# Designing a nanobody against a cyclic nucleotide-binding domain-containing protein

The target is a cyclic nucleotide-binding domain-containing protein from Chryseobacterium.

Target sequence: MIFNEELLLSLGAEMQTYKANEVIFTEGGQPNYFYQIIHGSVKLNNYQEDGREFIHSVPFKGHCFGETFLFSEVPYPINAIALEDSDILRLPKLKFLAF

Starting nanobody, numbered sequentially rather than by an antibody scheme: QVQLVESGGGLVQAGGSLRLSCAASGRTDSITLMGWFRQAQGKEREFVATINWNSGRTYYTNSVKGRFTISRDDATNTVYLQMNSLKPEDTAIYYCAALGYDPSGGGYYYNYGYYWGQGTQVTVSS

A model of the two together, with the target as the first chain:
Amino acid sequence: MIFNEELLLSLGAEMQTYKANEVIFTEGGQPNYFYQIIHGSVKLNNYQEDGREFIHSVPFKGHCFGETFLFSEVPYPINAIALEDSDILRLPKLKFLAF
Amino acid sequence: QVQLVESGGGLVQAGGSLRLSCAASGRTDSITLMGWFRQAQGKEREFVATINWNSGRTYYTNSVKGRFTISRDDATNTVYLQMNSLKPEDTAIYYCAALGYDPSGGGYYYNYGYYWGQGTQVTVSS
Repeated sequence: MIFNEELLLSLGAEMQTYKANEVIFTEGGQPNYFYQIIHGSVKLNNYQEDGREFIHSVPFKGHCFGETFLFSEVPYPINAIALEDSDILRLPKLKFLAF
Repeated sequence: QVQLVESGGGLVQAGGSLRLSCAASGRTDSITLMGWFRQAQGKEREFVATINWNSGRTYYTNSVKGRFTISRDDATNTVYLQMNSLKPEDTAIYYCAALGYDPSGGGYYYNYGYYWGQGTQVTVSS
């Protein structure tokens, strides 16, 4: 799902900057935001019990992530980690769900 | 693309136990987590317990902590919910759910979607 940036800003989204390898959210965390990538890329992964990484997908400019988890109280099932310096709009859960 | 087959529901007295099972088939390599939701009459569906398929970590809603245990069998792609010390307020339809990659479920390229079982009734009598 891809939303117009002007629309997201009008709903109260805020631009966040992340450095390469910076964690956006972790498995087990509480879902609080909808995210849409304006610049850069993010990996969505898990670390297995033995420490090996499993990458599910790599969203990039124009892609969103995290919204699926906002409709329940289920903790995040995956990590989101910036792969490069990234600019990402985030919209608080309550404003996204009211929209 | 993922099919879920549930079993184990039924009628049980308060204080009793039940074990639910859910077997996944199809594109099971795309599954990130499996678990259970429940819906009591007149209420919204709520999260009960999940197990992360990649990390092995388990998560529970507060009202079931210490009473319910989720586990998995990797060889059969099956998840179990052991429900002990059952209370009348646990009465609900229990749904098996799987969350996996679903290119049709949201964002243009990378998103996740839920797959649902048919539901199994659990009734706890006083």

All structures and binding effects here are model predictions, and experiments could show something different.

## The surface around target H56 and T68

Trial 1 makes the change N54->H in the binder's CDR2. The asparagine hydrogen-bonds to target N46 and H56 and rests against N46 and F54. The modelled interaction gets much stronger. The histidine gives up those hydrogen bonds and packs against target N46, F54 and H56, while binder R72 gains a salt bridge to target E49. A flat ring probably suits this partly aromatic patch better than a small amide. This variant becomes the parent sequence, the best design so far and the base for further changes.

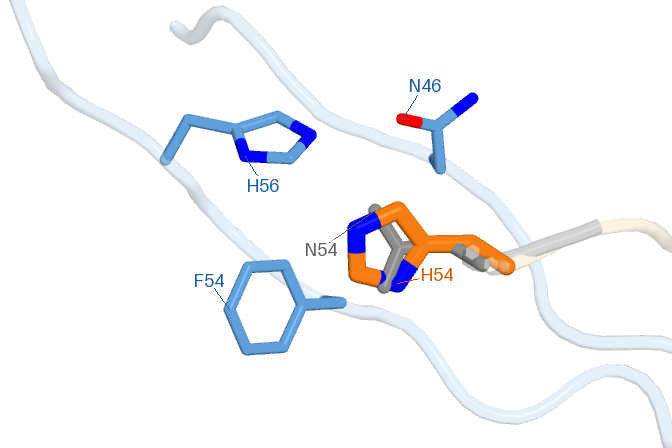
N54->H beside target N46, F54 and H56, with the old side chain in gray, the new one in orange and target residues in blue. Only one of the repeated predictions is pictured each time, with dashes for its possible hydrogen bonds; the description keeps to bonds found in a majority of the models.

Trial 2 tests Y114->E in CDR3, where the tyrosine only grazes target S72 and V74. The result is a large predicted loss. The glutamate just brushes target T68, and binder L99 loses contact with target P77. Such light contacts hardly explain the size of the effect, although the ring may help hold CDR3 in shape. Y114 stays.

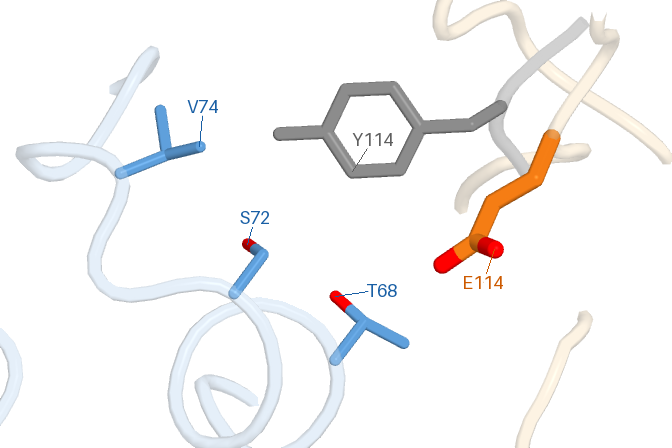
Y114->E, with target T68, S72 and V74.

Trial 3 combines T32->I in CDR1 with Y112->M in CDR3. The threonine touches target H56, and the tyrosine lies against H56, T68 and I78. By the model, this variant is more likely to bind. I32 reaches target I78 as well as H56, M112 keeps contact with I78, and binder Y109 picks up target P59 and the backbone of C64. Aliphatic side chains may fit well around I78, but this trial cannot divide the credit. Both changes enter the parent sequence.

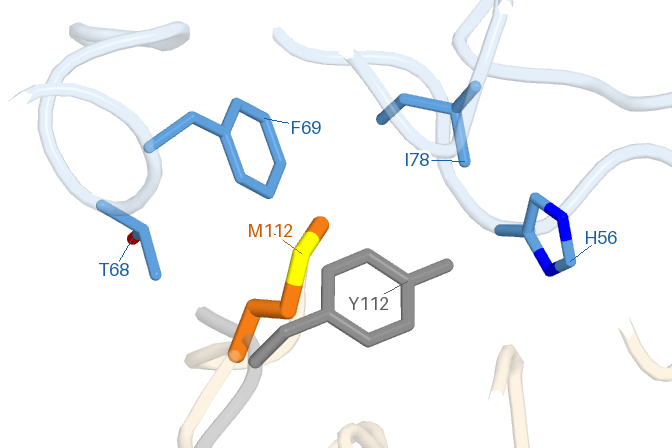
Y112->M, with target H56, T68, F69 and I78.

## The target loop around P75 and P77

In trial 4, L33->V shortens a CDR1 side chain that sits against target P77. The modelled interaction weakens. Valine still touches P77, so the contacts alone show no cause. Being shorter and branched nearer the backbone, it may cover the proline ring less fully. The parent sequence keeps L33.

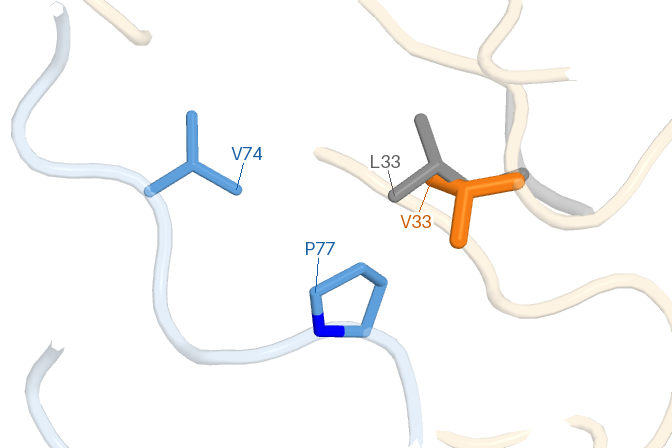
L33->V near target V74 and P77.

Trial 5 pairs Y59->R in CDR2 with Y114->L in CDR3. Binder Y59 hydrogen-bonds to target E27 and lies across E27, G28 and P75, while Y114 lightly touches target V74. The variant is far less likely to bind, by the model, which cannot place it on the target with confidence. Arginine could in principle pair with E27, but there are no reliable contacts to inspect, and either lost ring could be responsible. Neither change is kept.

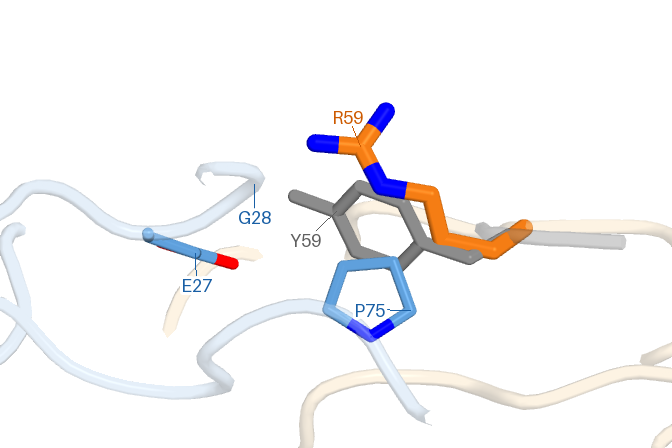
Y59->R, with target E27, G28 and P75.

Trial 6 makes L99->K and Y101->F, both in CDR3. The leucine contacts target F69 and P77, and the tyrosine rests on target H56. A large predicted loss follows, with no dependable binding arrangement. Placing a charge against nonpolar F69 and P77 is plausibly costly, though the missing tyrosine hydroxyl may also matter. The parent sequence is unchanged.

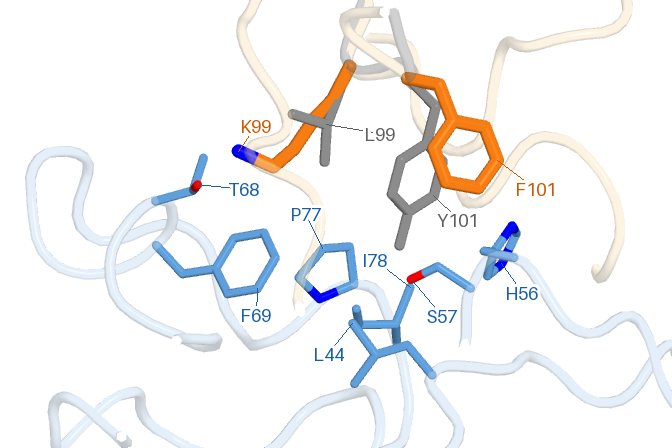
L99->K and Y101->F laid onto the earlier design's pose, with target residues including H56, F69 and P77.

Trial 7 changes only the leucine against target F69 and P77, with L99->W. The modelled interaction gets weaker. Tryptophan retains both partners and adds I78, but binder Y101 loses target H56, and binder Y109 loses its hydrogen bond to the target's C64 backbone. The bulky double ring probably displaces other parts of CDR3, so L99 remains.

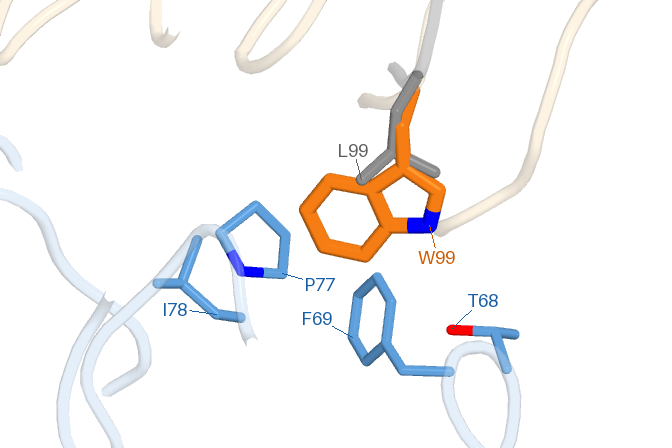
W at binder position 99 in place of L, among target T68, F69, P77 and I78.

## CDR1 and the contacts at target E27 and H56

Trial 8 introduces D29->F in CDR1, where the aspartate has no lasting contact with the target. This brings a predicted gain. The phenylalanine has no lasting contact either, but the interface shifts: binder I32 and N52 settle against target P77, and binder T50 against V74. Meanwhile, hydrogen bonds from binder N52 to the P77 backbone and from binder Y59 to E27 disappear. The contacts give no clear explanation, and an indirect effect on the shape of CDR1 is one possibility. F29 joins the parent sequence.

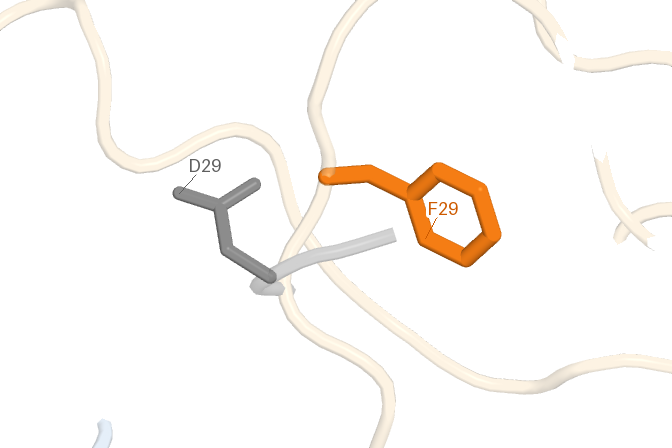
D29->F, with the old binder laid onto the new pose and no target residue near enough to draw.

Trial 9 tries S55->H in CDR2, replacing a serine that hydrogen-bonds to target E27. The model rates the variant less likely to bind. Histidine keeps the hydrogen bond and also presses against E27, while binder N52 trades packing on target P77 for a hydrogen bond to its backbone. Nothing here clearly accounts for the loss, though the site may favor a small donor. S55 is retained.

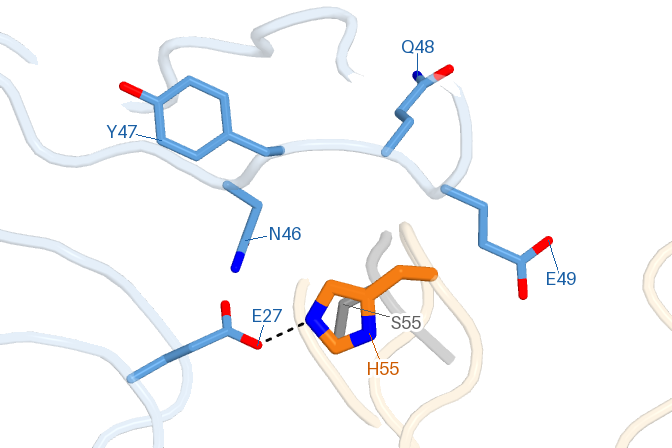
S55->H beside target E27 and the stretch from N46 to E49.

Trial 10 makes Y101->F alone. In the current parent sequence, this tyrosine both packs against target H56 and hydrogen-bonds to it. The outcome is a predicted loss. Phenylalanine only skims H56 and S57, and the backbone hydrogen bond between binder Y108 and target V58 also goes. The hydroxyl appears to anchor the ring and perhaps the loop around it. Y101 stays, and its removal may explain part of trial 6.

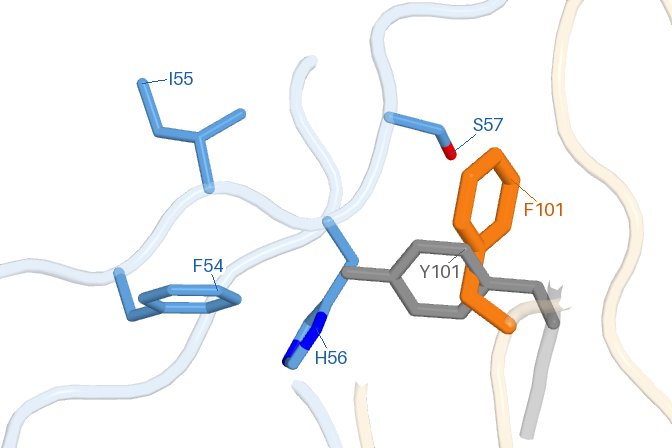
Y101->F next to target F54, I55, H56 and S57.

## CDR3 along target S57, V58 and P59

Trial 11 tests Y108->R, at a residue whose backbone hydrogen-bonds to the backbone of target V58. The modelled interaction is about the same. Arginine preserves that bond and adds side-chain contact with V58, to no evident benefit. The parent sequence keeps the tyrosine.

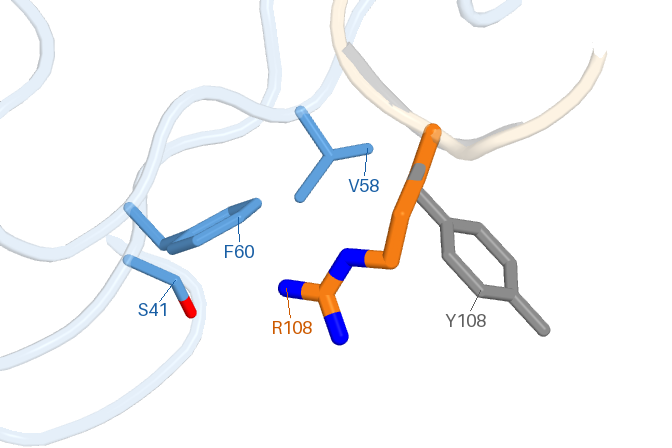
Y108->R, with target S41, V58 and F60.

Trial 12 puts a small side chain at the same V58 contact, with Y108->S. Predicted binding is essentially unchanged, and the backbone hydrogen bond again survives. Since tyrosine, arginine and serine perform alike, this position seems to contribute mainly through its main chain. The change is not adopted.

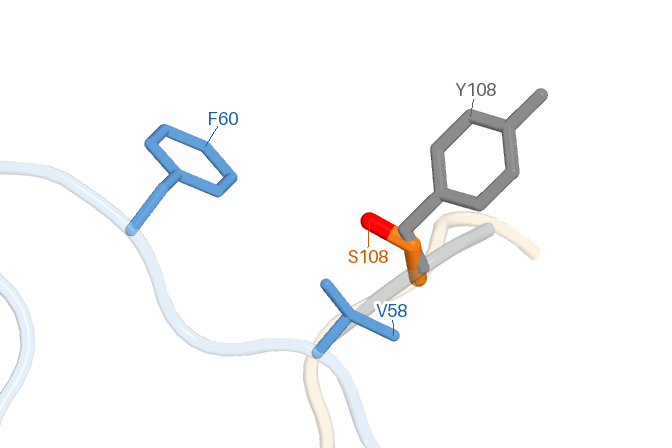
Y108->S near target V58 and F60.

Trial 13 combines Y59->G with Y109->P. Binder Y59 covers target G28 and P75, and binder Y109 lies against target V58, P59 and H63. The modelled interaction becomes weaker. Glycine makes no stable contact, proline touches only target S57, and the backbone hydrogen bonds from binder Y108 to V58 and from Y110 to S57 are lost. Proline may distort this stretch of CDR3, but both changes remove ring surface, so neither can be singled out. Both tyrosines remain.

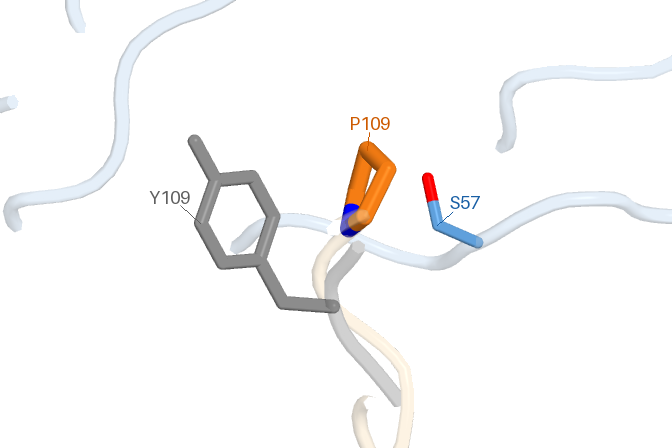
Y109->P beside target S57, with the old binder laid onto the new pose.

## The patch spanning target L44, H56 and F69

Trial 14 makes I32->N together with M112->Y. The isoleucine now packs against target H56 and P77, and the methionine against L44, H56 and I78. The predicted loss is large. N32 hydrogen-bonds to H56 and the P77 backbone, while Y112 makes only glancing contact with T68 and I78. The new hydrogen bonds apparently fail to make up for the nonpolar packing lost across the two positions. Both changes are discarded.

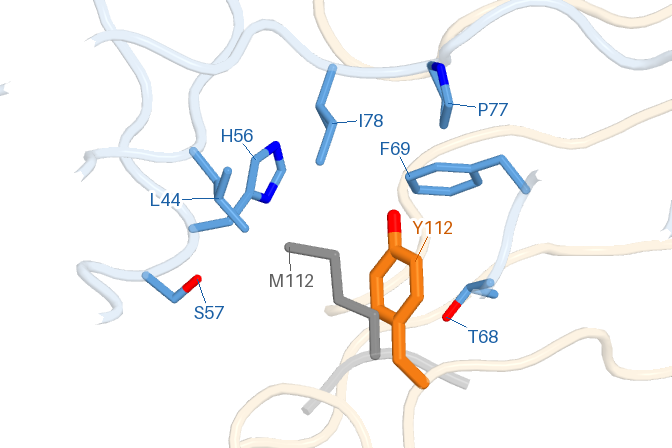
M112->Y, with target residues including L44, H56, T68 and I78.

Trial 15 tests Y114->L alone, with the tyrosine now resting on target T68. By the model, the variant is much less likely to bind. Leucine makes no persistent target contact, and this change could by itself account for much of trial 5. Because both glutamate and leucine fare badly here, nonpolar character alone seems insufficient, and the tyrosine's shape or hydroxyl probably matters. Y114 is kept.

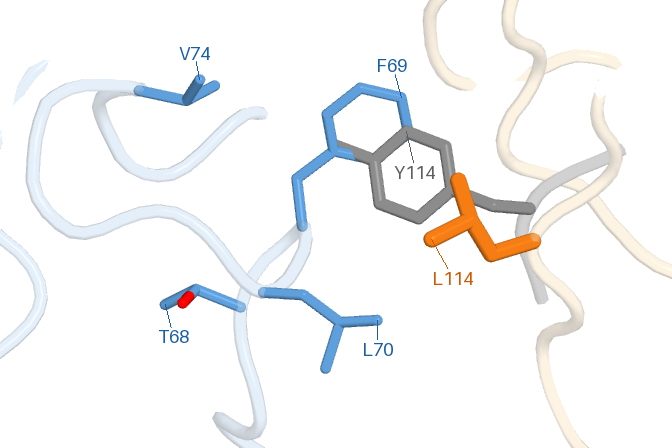
Y114->L near target T68, F69, L70 and V74.

Trial 16 makes L99->F, where the leucine now touches target F69. There is no clear predicted gain or loss. Phenylalanine contacts F69 and P77, while binder Y114 loses target T68. Read alongside trial 7, this suggests room for a single ring but less for tryptophan's fused pair. The parent sequence retains L99.

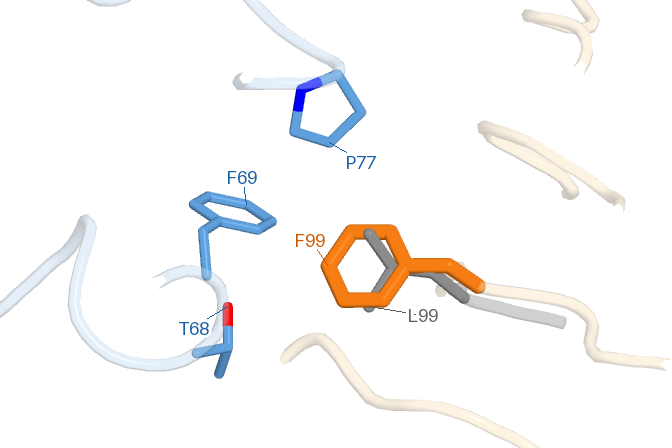
L99->F among target T68, F69 and P77.

Trial 17 isolates M112->Y, replacing the methionine that lies against target L44, H56 and I78. The modelled interaction weakens. Tyrosine keeps L44 and hydrogen-bonds to target S57, but no longer packs on H56 or I78. Binder Y110 also loses its backbone hydrogen bond to S57, and binder Y114 its contact with T68. Flexible methionine probably fits this space better than a rigid ring, and it stays. The loss is smaller than in trial 14, suggesting that I32->N carried a cost there too.

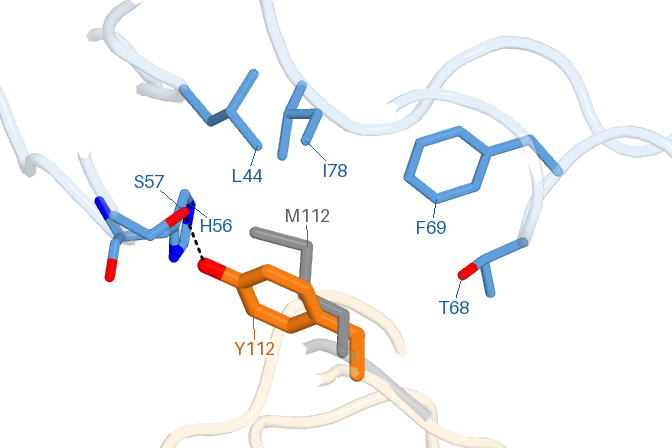
M112->Y, with target L44, H56, S57, T68, F69 and I78.

Trial 18 makes H54->D, replacing the ring that sits against target N46, F54 and H56. A large predicted loss results, and the parent sequence keeps its histidine. Aspartate touches only N46. As with the starting asparagine, a short side chain seems to cover this patch poorly, and a negative charge may add a penalty for shedding water.

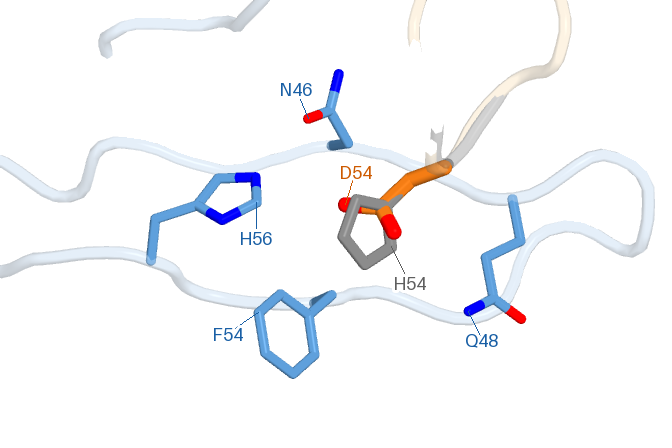
H54->D beside target N46, Q48, F54 and H56.

## The interface as a whole

The best design is the parent sequence established in trial 8, carrying D29->F, T32->I, N54->H and Y112->M. Its modelled interaction is much stronger than that of the starting nanobody, and its interface is predicted with confidence.

Final sequence: QVQLVESGGGLVQAGGSLRLSCAASGRTFSIILMGWFRQAQGKEREFVATINWHSGRTYYTNSVKGRFTISRDDATNTVYLQMNSLKPEDTAIYYCAALGYDPSGGGYYYNMGYYWGQGTQVTVSS

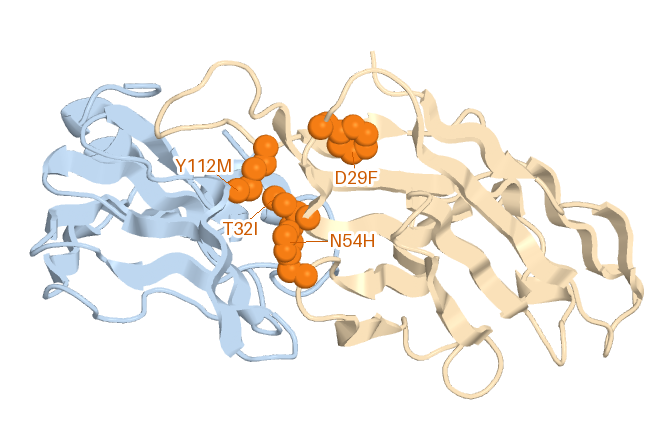
The whole final complex, with the target in pale blue, the binder in pale orange and side chains that differ from the start as orange spheres.

The predictions favor a binder that surrounds target H56 and covers the nonpolar surface beside it. That means histidine at binder position 54 against target N46, F54 and H56, tyrosine at 101 with its hydroxyl bonded to H56, and flexible methionine at 112 against L44, H56 and I78. Target P77 and F69 suit medium-sized nonpolar side chains: leucine at binder position 33, leucine or phenylalanine at 99, and probably isoleucine at 32. Tyrosine at 114 matters despite its modest contact, and phenylalanine at 29 is favored without steadily touching the target.

Around this center, the model prefers serine to histidine at binder position 55, facing target E27, and accepts varied side chains at 108, whose backbone bonds to target V58. The tyrosines at binder positions 59 and 109 look worth keeping, although they were changed only in combinations. The predictions argue against acidic residues at 54 or 114, leucine at 114, valine at 33, phenylalanine at 101, tyrosine at 112, and tryptophan or probably lysine at 99. They also caution against trading close packing for new hydrogen bonds on this surface.